Side-chain changes in a minibinder against a GNAT family acetyltransferase

The target, a GNAT family acetyltransferase from Bacillota (possibly one domain of it): MNELFIPTLHTFAMNNLFTGSCGAFRFRAEPKVVMATPKEVDFAQSTIVAEFWHGPFCYEKSEMEGKEIFPMTEEGRLAMKAWLESKV

The starting 91-residue minibinder: QNLSIDYVNSNIEDLISKKEFKKLAEKVLKKEMKKGGSFKEFVKVLQKELEKVIGKPVVADEDKGGNSVMLSLKESKEEEPEFIEFNVFKQ

Here is the predicted structure of the unmutated complex.
Amino acid sequence: MNELFIPTLHTFAMNNLFTGSCGAFRFRAEPKVVMATPKEVDFAQSTIVAEFWHGPFCYEKSEMEGKEIFPMTEEGRLAMKAWLESKV
Amino acid sequence: QNLSIDYVNSNIEDLISKKEFKKLAEKVLKKEMKKGGSFKEFVKVLQKELEKVIGKPVVADEDKGGNSVMLSLKESKEEEPEFIEFNVFKQ
């Protein structure tokens, strides 16, 4: 039962970094937003970089155990969620 | 430009619950935004308010991306840190 909370695609499109946890499992999802115009996200070129670790320390004080890059699409967000859940 | 506090992670719930912390943090955030305060000022004020509630010195570490904050007990051991971490989202 290791389902993780992952914010919505819109949250990442608004350039919000997210850190989350499940017990000792920790993860960080950083959007890399590319703008198609000053007002519109280029989802085809935007990504989400996911990293995870175990332990109580924050990202900056921890050693990352894995890293993957996912497209900034709903399919990419769900793939990221599944990948992170496989590492818990 | 509304900010919200979400996804509180804590290993000090016996000193302050996640619910009580979220209420405190939202109160401080609302107050600092009303007076035009920066995110850094919000974190400093929240750190001091948390110290008042729990009676222990606190240090703050901010993720350089600017959305995530870890508040740790200053006296905890580096190997066994006692902390609250939370995210602030732009809405």

The site on the target included a strand carrying F18 to S21, the preceding N15 to L17 loop and helical T11 and M14. Nearby lay the F5 to P7 loop, strand residues R26 and R28, and a loop from G55 to K61. All structures and binding effects here are computed estimates that would take experiments to confirm. Each step started from the best design so far, which I call the baseline.

The first step, Y7Q+M70V+F83Y+N87L, was predicted to decrease affinity. Binder Y7 had rested against target F5 and F18, M70 against F57 and C58, and F83 against P56, while N87 hydrogen bonded to target T19. The variant could not be placed reliably. Leucine cannot make N87's side-chain hydrogen bonds, and glutamine and valine offer less greasy surface, but the individual costs could not be separated.

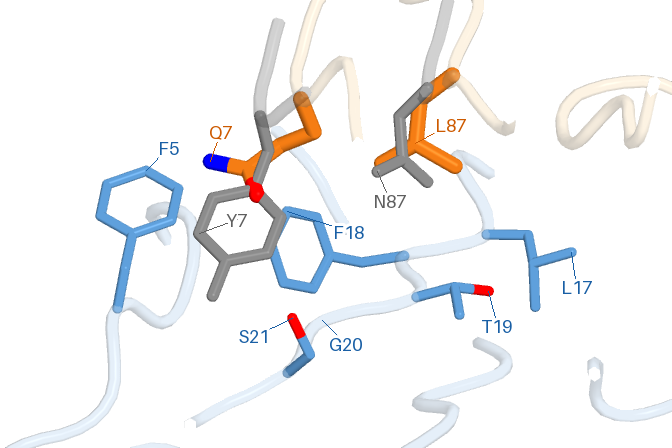
N87L and Y7Q near target F5, F18 and T19, with old side chains gray, new ones orange and target residues blue. Dashes in these pictures mark polar contacts in a single prediction; the text counts only contacts that most of the models share.

Once K90F was introduced, the modelled interaction weakened. Binder K90, on the fourth strand, had hydrogen bonded to target N16 through its backbone, and the variant had no dependable pose. Phenylalanine has the same backbone groups, so the trouble may have been a bulky ring in polar surroundings.

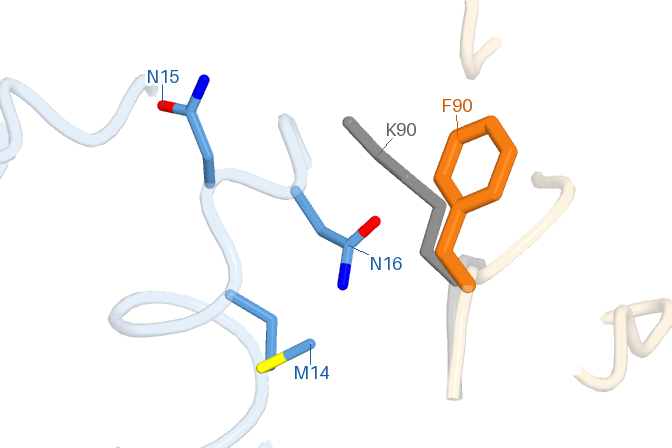
K90F beside target M14, N15 and N16.

Judged against the baseline, S68Y+E80Y+F89L had a firmer predicted hold, and all three changes were carried forward. On the binder's third strand, position 68 traded a hydrogen bond to target T19 for packing against it. L89 kept the contact with target N16 but gave up T11 and F18, and loop position 80 had no lasting contact before or after. Binder K90 gained a hydrogen bond to the backbone of target M14, and D61 packed against target C58 and K61, though M70, P81 and N87 each lost some contact. The binder may have settled differently, with no single change clearly responsible.

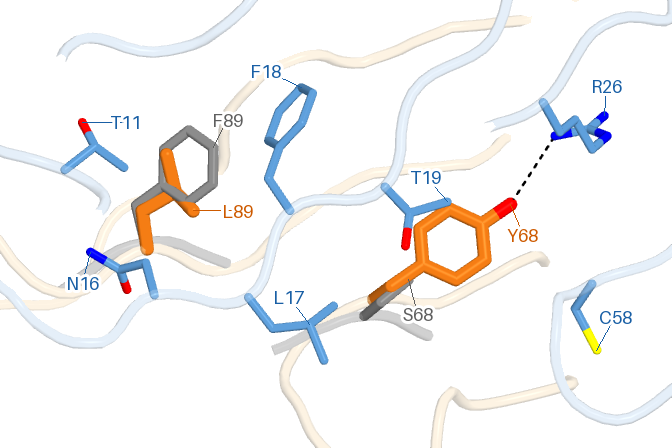
F89L and S68Y with target T11, N16, F18 and T19.

In silico, F83N+N87D+Q91D lowered affinity. Binder F83 and Q91 had only grazed target R26 and M14, whereas N87 lay against target F18 and hydrogen bonded to the backbone of T19. No convincing pose emerged. Aspartate keeps asparagine's shape but replaces its hydrogen bond donor with a charge, a plausible cost that this group did not isolate.

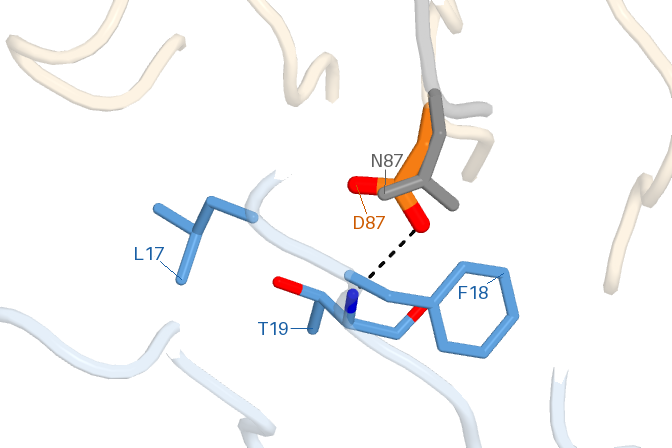
N87D next to target L17, F18 and T19.

M70Y+E78M+E85D, compared with the baseline, was predicted to reduce affinity sharply. Binder M70 had brushed target R26 and P56, E78 had leaned on F57, and E85 had formed a salt bridge with R26. The shorter aspartate might not reach that arginine, and tyrosine might crowd position 70, but the new placement was too uncertain to tell.

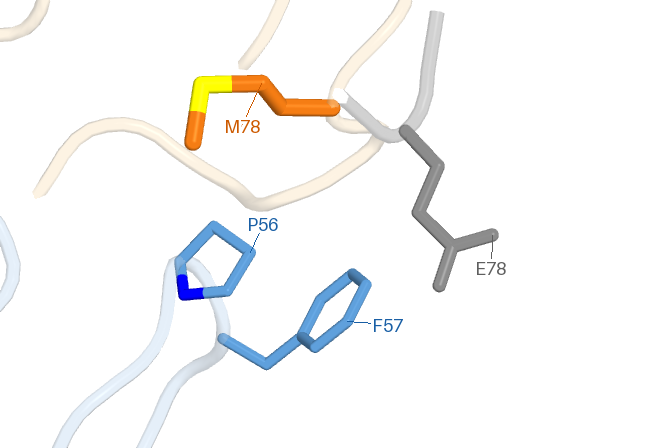
E78M near target P56 and F57, with the variant overlaid on the earlier design's pose.

With P81A, the expected affinity fell a long way. This binder loop proline had packed against target P56, and the alanine variant found no reliable position. Proline both supplies a small nonpolar surface and restricts the backbone, so the change may have cost the loop its shape as well as a contact.

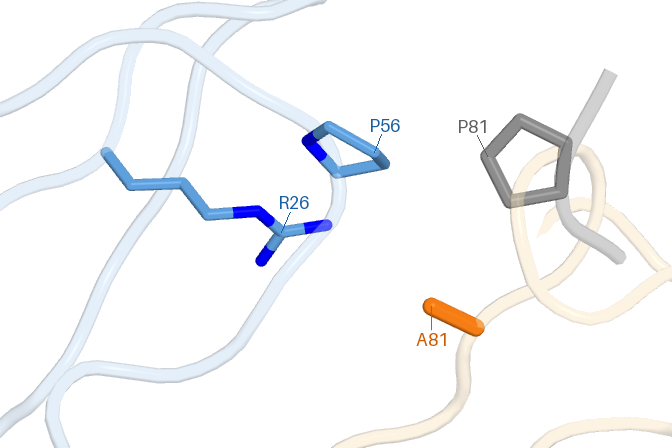
P81A near target R26 and P56, superimposed on the earlier design's pose.

Once D63G+L89T+K90P+Q91V went in, the computed interaction weakened greatly. Binder D63 had touched target L17 and paired with R28, L89 had packed against N16, and Q91 had skimmed M14. Binder K90 had hydrogen bonded to target M14, N15 and N16. The model could not settle on an arrangement. Glycine removes the charge at 63, and proline lacks both lysine's amine and a backbone NH, so several losses were possible.

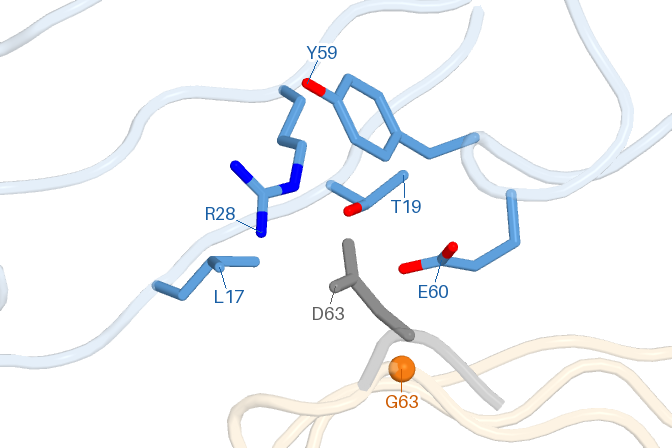
D63G among target L17, R28 and E60, shown on the earlier design's pose.

Against the baseline, the predicted hold of D63E+K90E+Q91H was much looser. No trustworthy pose showed what became of the contacts at those positions. Glutamate at binder 90 could not donate side-chain hydrogen bonds to the backbone of target M14 and N15. The longer acid at 63 might also have approached target E60, a like charge already close by.

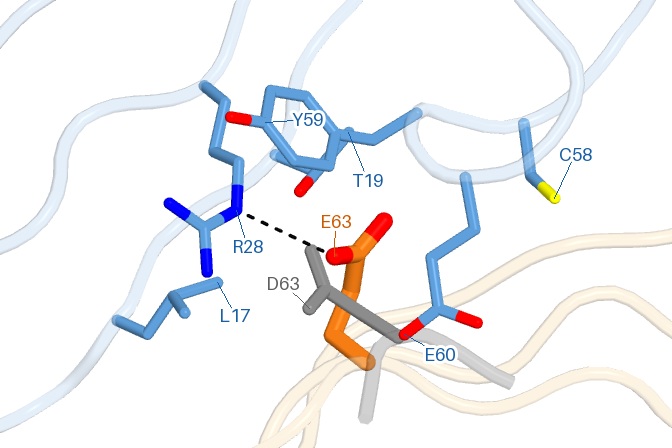
D63E with target L17, R28 and E60.

In silico, F83V left affinity about where it was, so the baseline stayed. Both side chains in this binder loop only just reached target R26, although binder D63 lost its packing against target L17. The aromatic ring apparently offered little that valine could not.

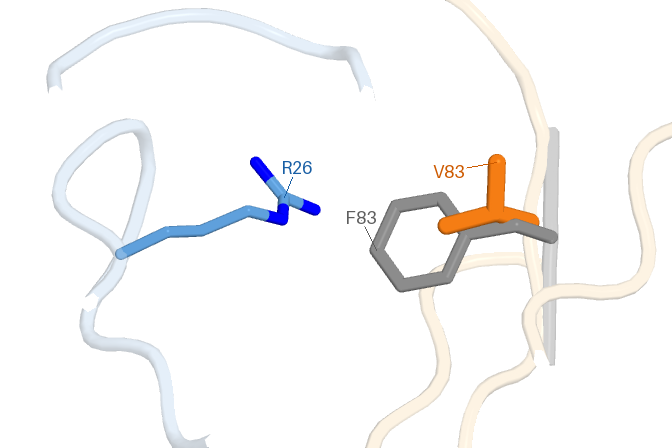
F83V beside target R26.

D63T, compared with the baseline, was predicted to reduce affinity. The binder's aspartate had lain against target L17 and formed a salt bridge with R28, and the threonine variant could not be placed with confidence. Removing the charge should have eased repulsion from target E60, so the lost pairing or a change in loop shape presumably mattered more.

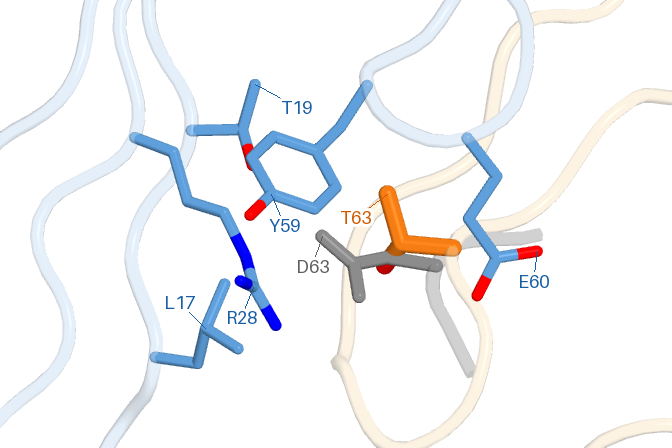
D63T near target L17, R28 and E60.

With L89N, affinity was expected to stay roughly put, and the change was not kept. Asparagine packed against target N16 as leucine had. Binder Y80 picked up target G55 and P56, while D63 lost L17, P81 lost P56 and K90 lost its bond to M14. Position 89 did not seem to need a hydrophobic side chain.

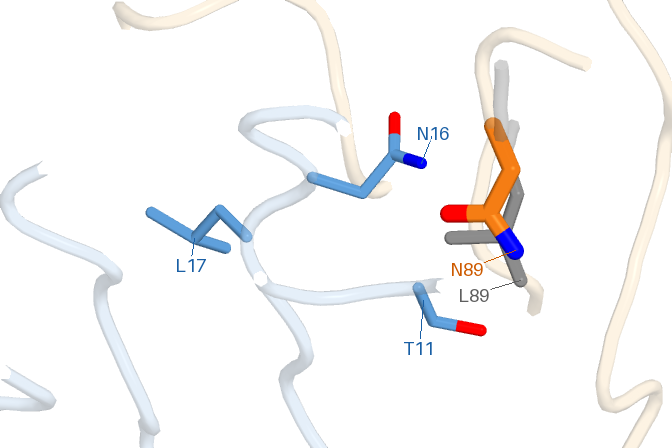
L89N with target T11, N16 and L17.

Once N87T+L89Y+K90L was introduced, the modelled interaction became far weaker. These fourth-strand binder residues had engaged the target from M14 to T19, and the variant had no credible pose. Threonine is shorter than asparagine, tyrosine is bulkier than leucine, and leucine lacks lysine's amine, so the polar contacts along this stretch may have failed together.

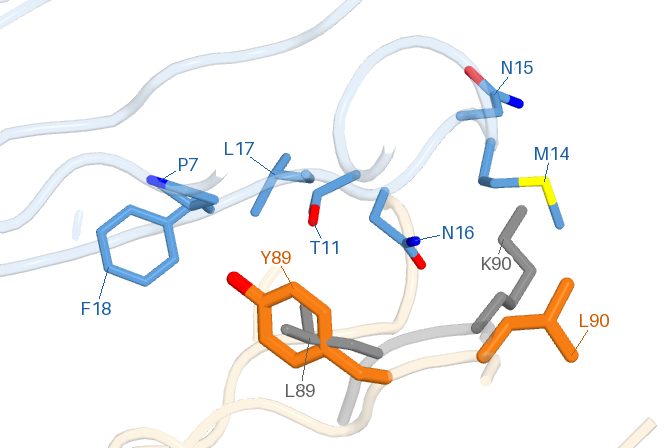
L89Y and K90L near target M14, N15, N16 and F18.

Judged against the baseline, D14V+V59F+D61E+E85Q had a looser predicted hold. Binder positions 14 and 59 made no lasting target contact in either form. On the second strand, binder E61 formed a salt bridge with target R26 instead of K61 and hydrogen bonded to the backbone of C58. The neutral Q85 gave up target R26 and bonded to S21. Despite small gains elsewhere, binder N9 lost target S21 and D63 lost L17 and R28. Neutralizing 85 may have let E61 switch partners, yielding a poorer network overall.

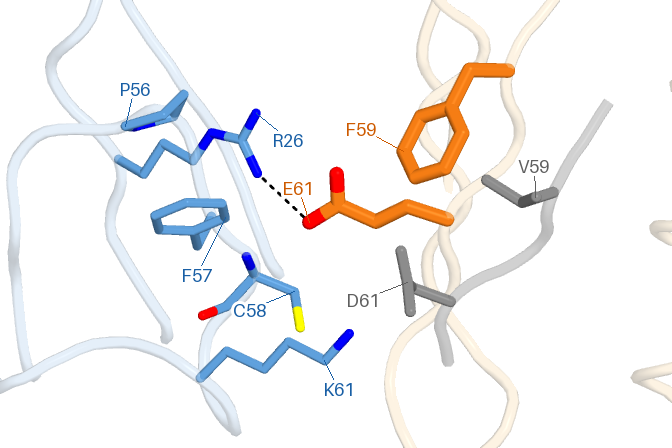
D61E and V59F with target R26, F57, C58 and K61.

In silico, N87Q lowered affinity. The binder's glutamine kept the packing against target F18 and the bond to the T19 backbone, and also packed against T19. However, binder N9 lost its hydrogen bond to target S21, and K90 lost those to M14 and N15. One extra methylene may have shifted the strand enough to spoil contacts farther away.

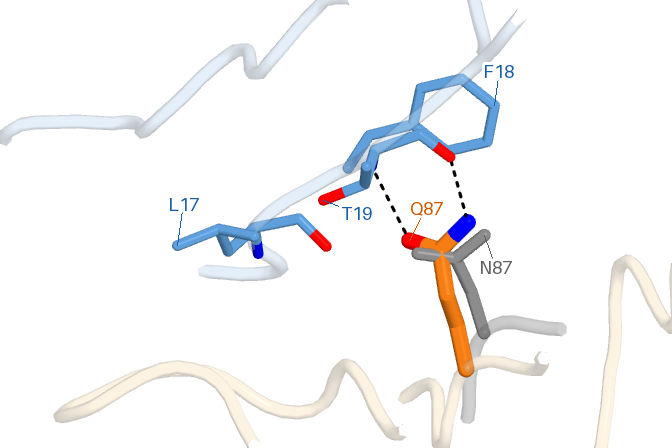
N87Q against target L17, F18 and T19.

F83M, compared with the baseline, was predicted to enhance affinity greatly, and it was carried forward. Methionine itself only brushed target R26 and P56. The larger differences lay elsewhere: binder M70 packed against target F57 and C58, and N67 bonded to the backbone of L17, while D61 lost C58 and D63 lost L17 and R28. Since valine had made little difference, simply removing the ring was probably not enough. A long, flexible side chain may have let the neighboring sheet seat better.

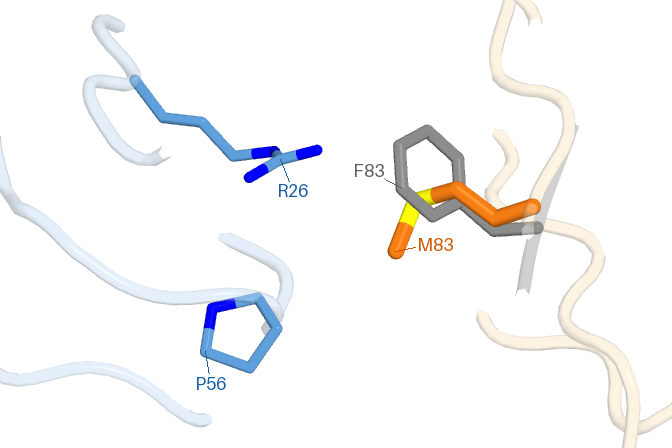
F83M near target R26 and P56.

With I54L, expected affinity increased, and this became the baseline. Position 54, in the binder's second helix, had no lasting target contact with either residue. Binder D63 gained a hydrogen bond to the backbone of target E60, and Y68 reached C58. Leucine suits helices better than isoleucine and may have adjusted the internal packing, but the contacts alone do not explain the effect.

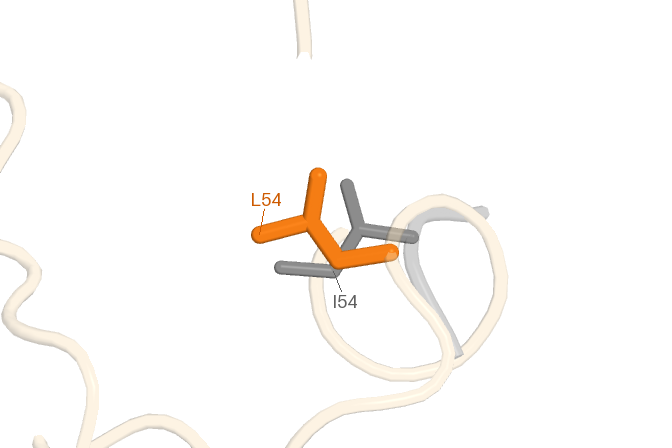
I54L, with no target residue close enough to be drawn.

Once P81L+N87K+L89F was in place, the computed interaction weakened severely. Binder P81 had met target P56, N87 had met F18 and T19, and L89 had met N16, but the variant's position was unresolved. Phenylalanine merely restored the starting residue at 89. The proline and asparagine, each already sensitive when changed alone, were the likelier sources.

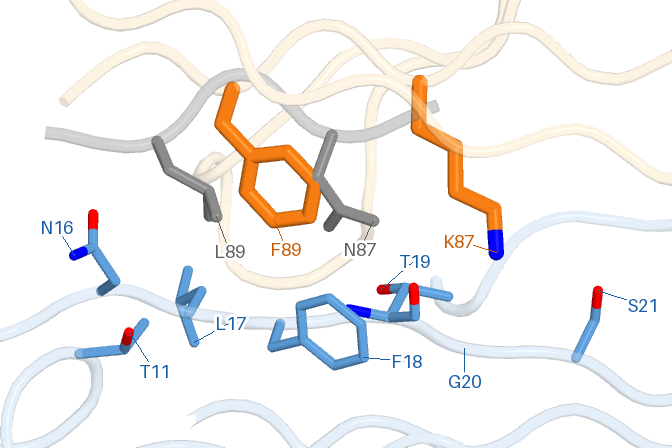
N87K and L89F near target N16, F18 and T19, laid onto the earlier design's pose.

Relative to the baseline, E85P had a far looser predicted hold. The binder's glutamate had hydrogen bonded to target S21 and formed a salt bridge with R26, and no reliable pose remained. Proline can supply neither side-chain interaction and tends to disrupt strands, so both chemistry and shape may have suffered.

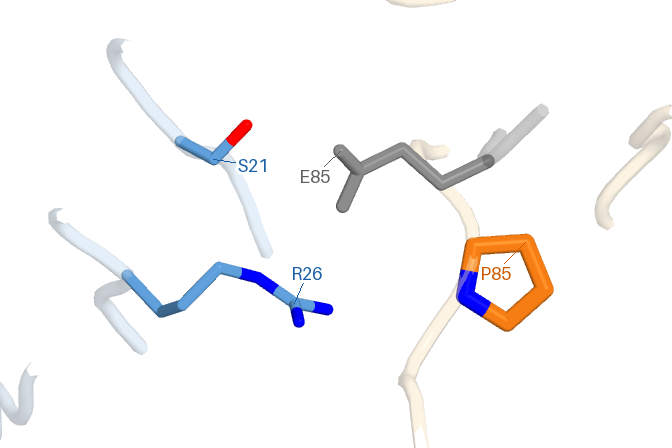
E85P beside target S21 and R26.

In silico, D6W+D61E+E62T+G66S raised affinity, and all four changes were kept. On the binder's first strand, D6 had made no lasting contact, whereas tryptophan covered target I6, P7 and F18, a nonpolar patch suited to a broad ring. Binder Y7 left target F5 and F18, and N9 left S21, while V8 moved against G20 and S21. Binder E61 kept the salt bridge with target K61, and S66 added packing against L17. Binder T62 only grazed target C58, but removed an acid near target E60. Tryptophan is an appealing explanation, though it was never tested alone.

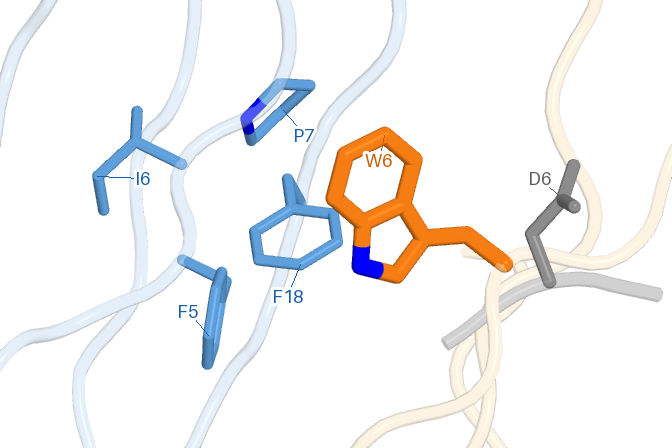
D6W with target F5, I6, P7 and F18.

That variant was the best overall, with a confidently modelled interface and far better predicted binding than the start: QNLSIWYVNSNIEDLISKKEFKKLAEKVLKKEMKKGGSFKEFVKVLQKELEKVLGKPVVAETDKGSNYVMLSLKESKEEYPEMIEFNVLKQ

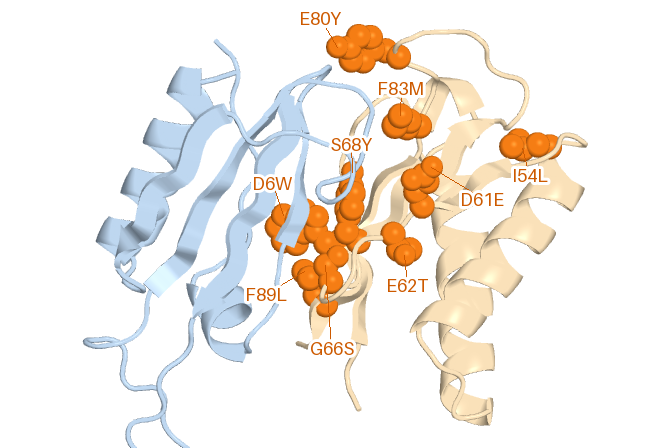
The final complex, with the target pale blue, the binder pale orange and side chains that differ from the start as orange spheres.

For this target, the predictions favor a binder strand with well-matched polar groups: glutamate at 85 for target S21 and R26, asparagine at 87 for F18 and T19, and lysine at 90 for M14 and N16. Binder 89 accepted either leucine or asparagine. Around that strand, they favor nonpolar cover, with binder W6 on target I6, P7 and F18, Y68 on T19, M70 on F57 and C58, and Y80 and M83 near P56. Of those, only M83 was supported by a single change. They also favor an acid at binder 61 facing target K61, aspartate at 63 along the target's C58 to E60 backbone, and leucine at 54 away from the interface.

The changes to avoid, by these predictions, are losing the binder's proline at 81, putting proline at 85, lengthening 87, placing an aromatic ring at 90 and swapping D63 for threonine. A side chain's own contacts were an incomplete guide, since Q87 added one and was predicted to bind less well, while M83 and L54 improved the prediction with little or no direct contact.